The surface we are looking at is a helix, the loop that leads into it, and the strands that lie alongside. It belongs to a DUF1330 domain-containing protein from Pseudooceanicola, and our binder is a nanobody of 117 residues. Every structure and binding effect here is computed, not measured.

Here is the target: MSQDIIERLVETHGEDGAVPSRGDWATILDMPGNEPIFILNLLAFEPQTGQASFGQYLHGVAPAIAAAGGEQVFFGPAGLSYGTGGDTRWDAAMLMKYPSPQALANMWLDPDFIEAHQSRGDGLAKSLVLVIPAEQARI

And here is the starting nanobody: EVQLVESGGGLVQTGGSLRLSCTASGSLSSFFYLGWYRQVPGTQYELVAGISSGGGTNYEDSVKGRFTISRDNAKNTLYLQMNSLKPEDTGMYYCAGISFGRLKRSWGQGTQVTVSS

Numbering runs sequentially along each chain, with no antibody scheme. Each trial makes a substitution in the best design so far, which I call the incumbent.

We begin in CDR2 with T57H. The threonine only grazes the target's Q48, T49 and A52. Prediction places T57H level with the incumbent, so we keep the threonine. Histidine still just brushes target T49 and A52, and the binder's F32 loses a backbone hydrogen bond to target Q51. This side chain is probably too peripheral to matter much.

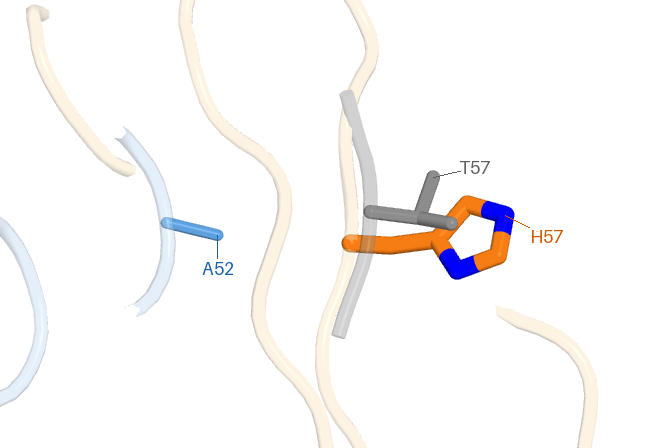
T57H beside target A52, with the old side chain in gray, the new one in orange and the target in blue. In every panel, a dashed line is a polar contact in that particular model; the discussion ignores those that don't recur across predictions.

Now to CDR3 and R102Y, where the arginine hardly reaches target Q72. It seems from the model that this variant binds about as strongly as the incumbent, which stays. Tyrosine makes the same glancing contact. The binder's F100 gains a backbone hydrogen bond to target Q72, while its F32 and G101 lose theirs to target Q51 and F75, apparently with little net effect.

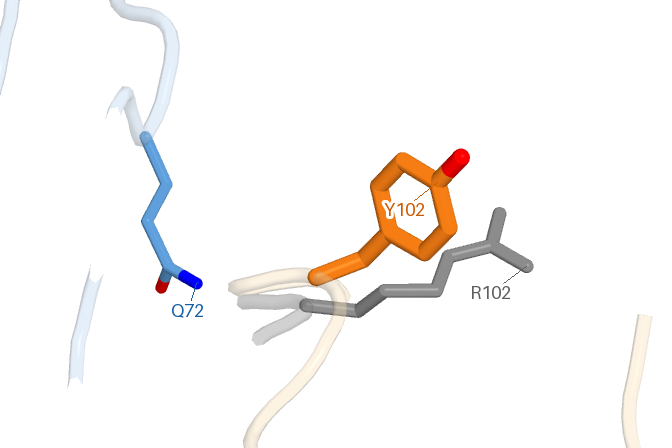
R102Y with target Q72.

The third trial is S53P, in CDR2, where the serine hydrogen-bonds to target Q51. The model suggests that affinity is lower than before, and the serine stays. The variant cannot be placed reliably on the target. Proline has no hydroxyl and restricts the backbone, and either could be the trouble.

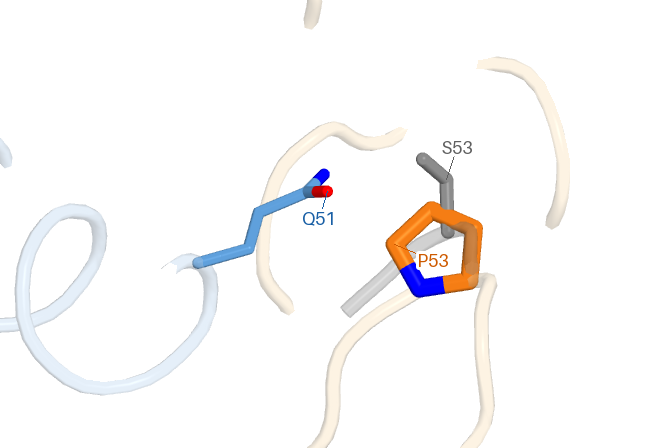
S53P with target Q51.

Next is G97S, near the start of CDR3, where the glycine skims target H59. Honestly, in the prediction this looks like a wash, so glycine remains. Serine skims the same histidine, which suggests that a small side chain fits here but has little to do.

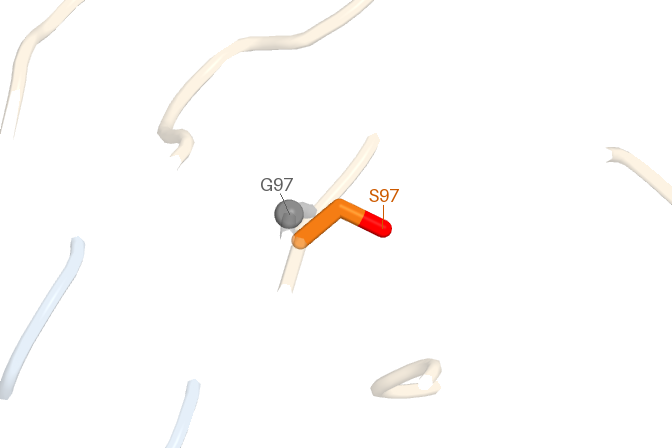
G97S, with no target residue near enough to draw.

In CDR1 we come to Y33W. The tyrosine lies against A52, G55 and Q56 of the target helix. This substitution is expected to leave the nanobody better able to bind, and the variant becomes the incumbent. Tryptophan keeps those contacts, reaches target H59 and hydrogen-bonds to the backbone of target A52. A glycine leaves a helix surface open, and the broader ring plausibly covers it better. Elsewhere, the binder's S106 gains a backbone hydrogen bond to target H59, while its F32 and G101 lose theirs to target Q51 and F75.

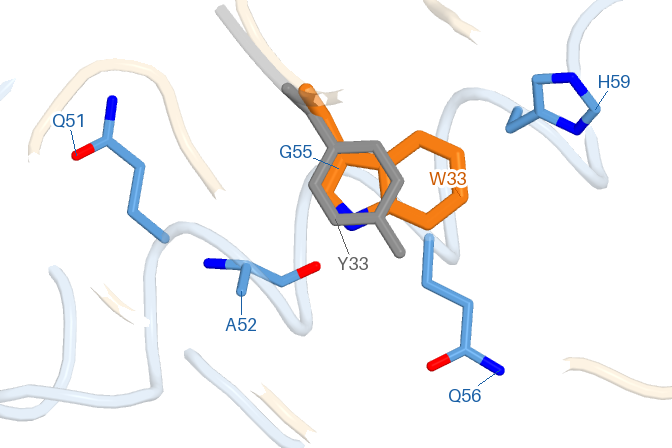
Y33W with target Q51, A52, G55, Q56 and H59.

Trial six is R105W, in CDR3. The arginine rests on target H59 and P63 and hydrogen-bonds to the backbone of that histidine. The calculation puts R105W far below the incumbent, and we discard it. There is no dependable model of the complex, so I can only suggest that a rigid double ring fails to fit where a flexible chain does.

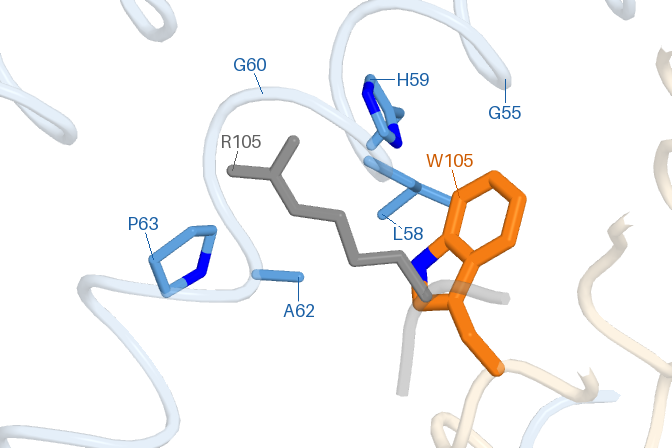
R105W with target G55, L58, H59, G60, A62 and P63.

Back in CDR2, we have S52L. This serine sits against target Q51 and A52. The variant appears, computationally, to bind much less strongly, so the incumbent stands. No convincing binding arrangement emerges. A reasonable guess is that branched leucine needs more room than the start of the helix allows.

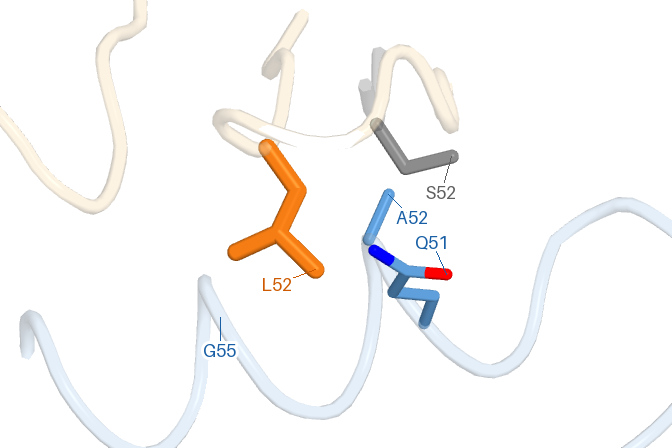
S52L with target Q51, A52 and G55.

S52R replaces that same serine, next to target Q51 and A52, with something long and charged. Predicted binding deteriorates sharply, and we keep the serine. Again the nanobody has no trustworthy placement. With a hydrophobic residue and a charged one faring alike, size is the likely common cause.

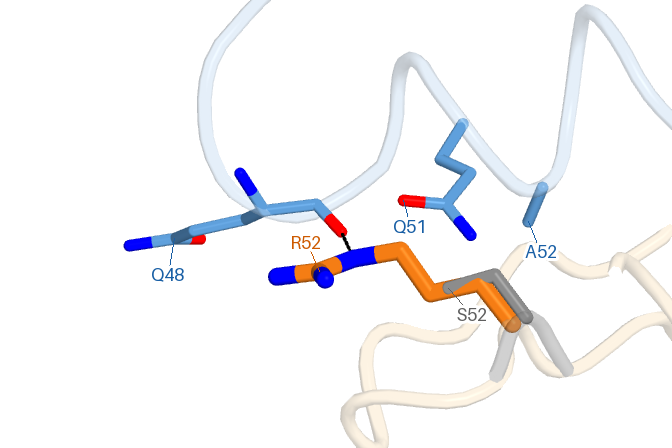
S52R with target Q48, Q51 and A52.

A little further along CDR2 is G56S, where the glycine has only faint contact with target Q48 and A52. The model suggests higher affinity than before, and we carry G56S forward with Y33W. The serine hydrogen-bonds to the backbone at target Q48 and A52 and leans on target Q51. It probably helps by supplying a small polar partner where the target's loop enters the helix and backbone groups are available.

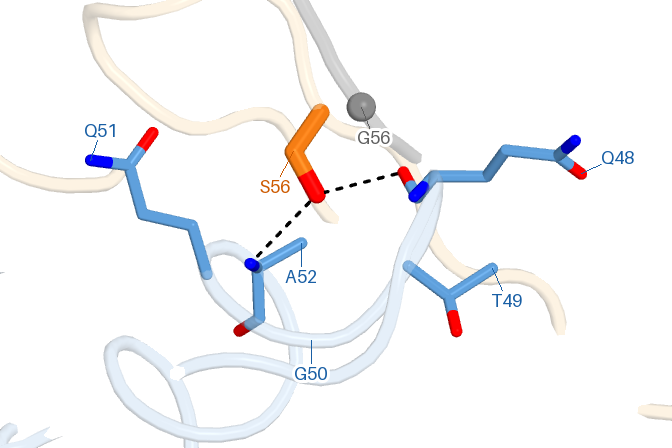
G56S with target Q48, T49, G50, Q51 and A52.

Trial ten is F100M, in CDR3. In the starting design this phenylalanine lies on target F75, G76 and P77, but in the incumbent it merely brushes target Q72. As modelled, the mutant looks like an improvement, and it takes over as incumbent. Methionine settles against target L58, Q72 and F75, and the binder's S56 adds packing against target A52. Perhaps a flexible hydrophobic chain follows this patch more easily than a stiff ring.

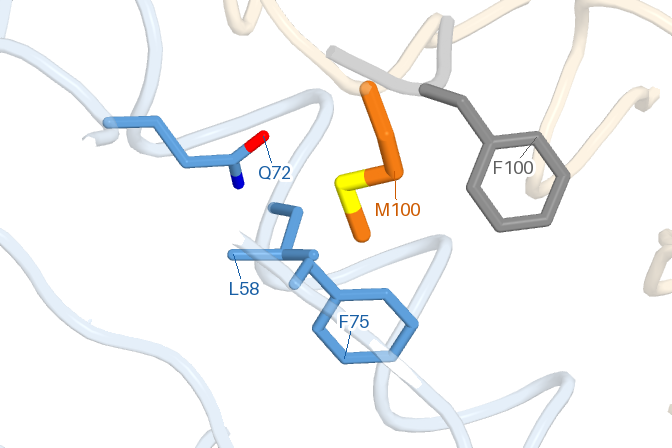
F100M with target L58, Q72 and F75.

Now consider S52N. By this point the CDR2 serine both touches target Q51 and hydrogen-bonds to it. The substitution is predicted to leave the nanobody less able to bind, and we set it aside. Asparagine preserves both interactions, but look at the neighbours: the binder's F32 and S56 stop packing against target Q51, and its G54 loses a backbone hydrogen bond to that residue. Binder Y37 does gain contact with target H59. My reading is that even modest extra bulk disturbs the cluster around the glutamine.

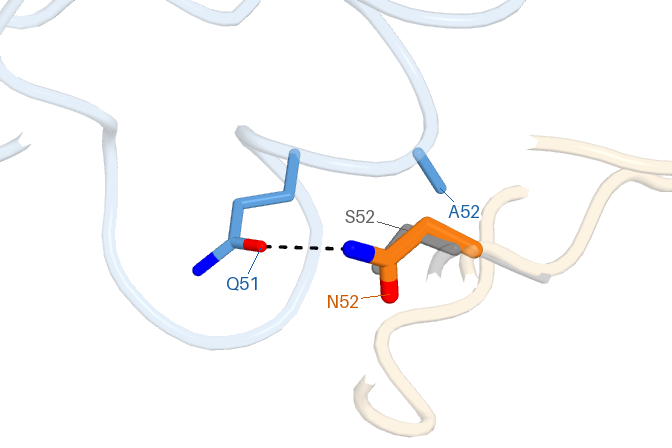
S52N with target Q51 and A52.

S52R then comes up again, this time with G56S+F100M in place and the serine packed and hydrogen-bonded against target Q51. The prediction ranks it far below the incumbent, which is unchanged. We get no reliable structure, but the intervening substitutions do not appear to have made room for arginine.

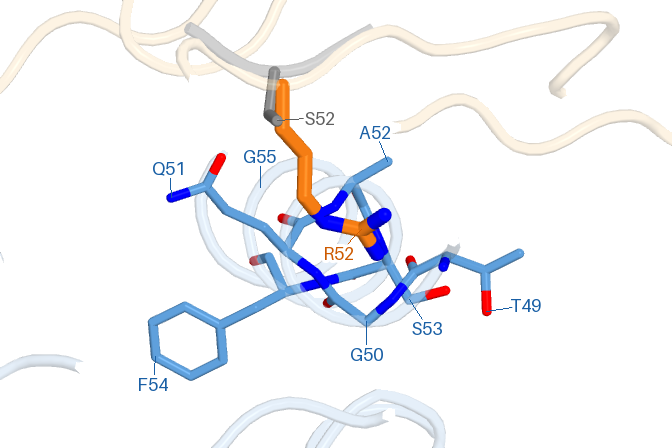
S52R laid onto the earlier design's pose, with target residues T49 through G55.

Over in CDR1 is F32K. The phenylalanine spans target Q51, G55 and L58 on the helix and F75 on a strand. It seems from the calculation that the variant binds far more weakly, so phenylalanine stays. The new contacts cannot be assigned with confidence. Presumably lysine gives up the ring's packing and brings a charge onto a largely hydrophobic patch.

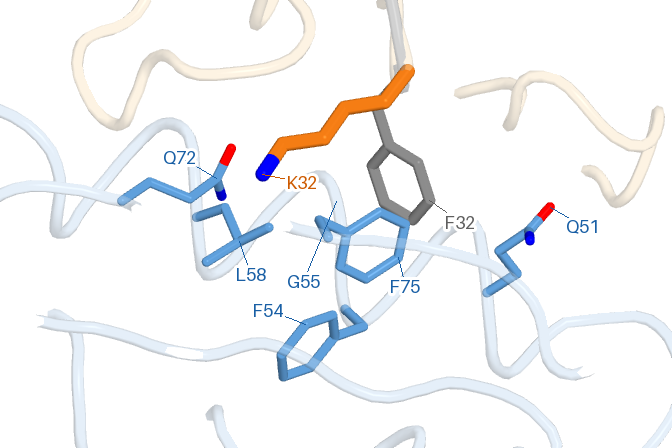
F32K laid onto the earlier design's pose, with target Q51, F54, G55, L58, Q72 and F75.

R105E reverses a charge in CDR3, where the arginine still lies on target H59 and P63 and bonds to the histidine's backbone. Computed binding improves, and R105E joins the incumbent. Glutamate keeps the packing without the hydrogen bond. Meanwhile the binder's M100 gains a backbone hydrogen bond to target Q72 and loses its packing against target L58. These contacts do not really explain the gain. Glutamate is slender and flexible, unlike tryptophan, and its negative charge may suit the surroundings of the histidine.

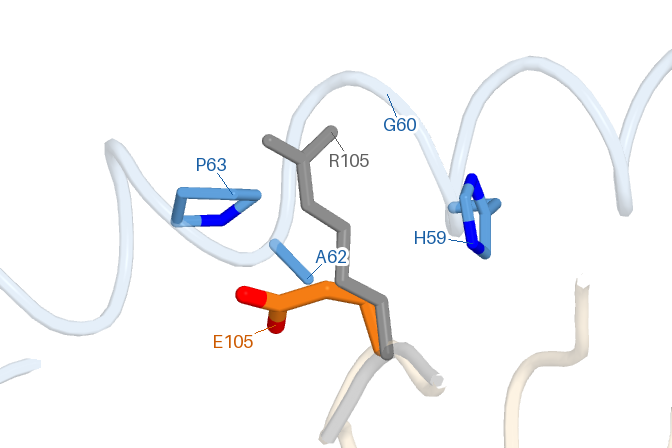
R105E with target H59, G60, A62 and P63.

G97E also puts a glutamate in CDR3, replacing the glycine that grazes target H59. The model suggests much lower affinity than before, and we keep the glycine. The glutamate finds no consistent partner on the target. The binder's M100 regains target L58, but its F32 comes away from target G55 and L58. Since serine is tolerated here earlier, the larger, charged chain may be shifting the loops.

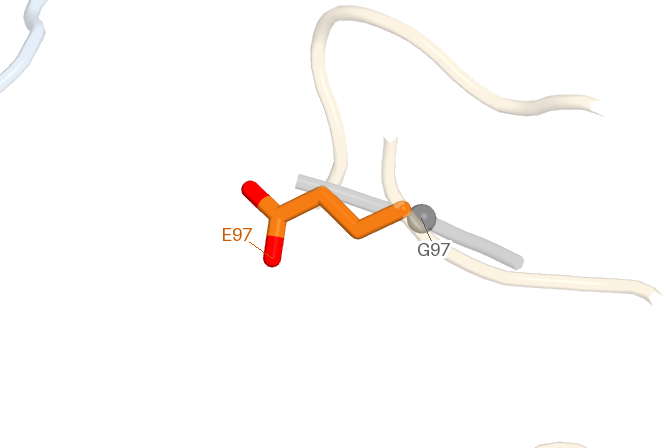
G97E, with the old binder laid onto the new pose and no target residue near enough to draw.

So the best design is Y33W+G56S+F100M+R105E. It is predicted to bind far better than the starting nanobody, and its interface is modelled with confidence.

Here is its sequence: EVQLVESGGGLVQTGGSLRLSCTASGSLSSFFWLGWYRQVPGTQYELVAGISSGGSTNYEDSVKGRFTISRDNAKNTLYLQMNSLKPEDTGMYYCAGISMGRLKESWGQGTQVTVSS

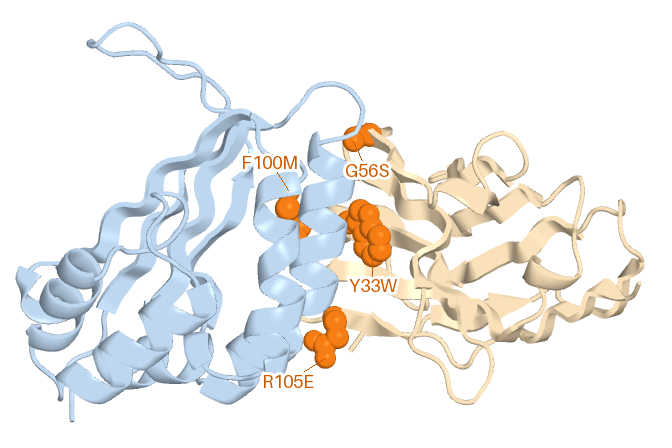
The whole final complex, with the target in pale blue, the binder in pale orange and the side chains changed from the start as orange spheres.

What does this target want from a binder? Along the helix, the predictions favor aromatic rings from CDR1: F32 bridging to target F75, and W33 covering target A52 through H59. That histidine is a hub, also met by the binder's A96, I98, E105, S106 and W107. Binder L103 covers target L58, I65, Q72 and M96, and binder N58 hydrogen-bonds to target Q56, though no trial tests either position.

Where the target's loop enters the helix, the predictions favor small polar side chains, with serine at binder positions 52, 53 and 56. In CDR3 they favor flexible ones, glutamate at 105 and methionine at 100, although M100 retains only its backbone hydrogen bond to target Q72 in the final model. Binder positions 57 and 102 seem indifferent to the substitutions tried. The things to avoid on the binder, as far as these predictions go, are extra bulk at 52, proline at 53, lysine at 32, glutamate at 97 and tryptophan at 105.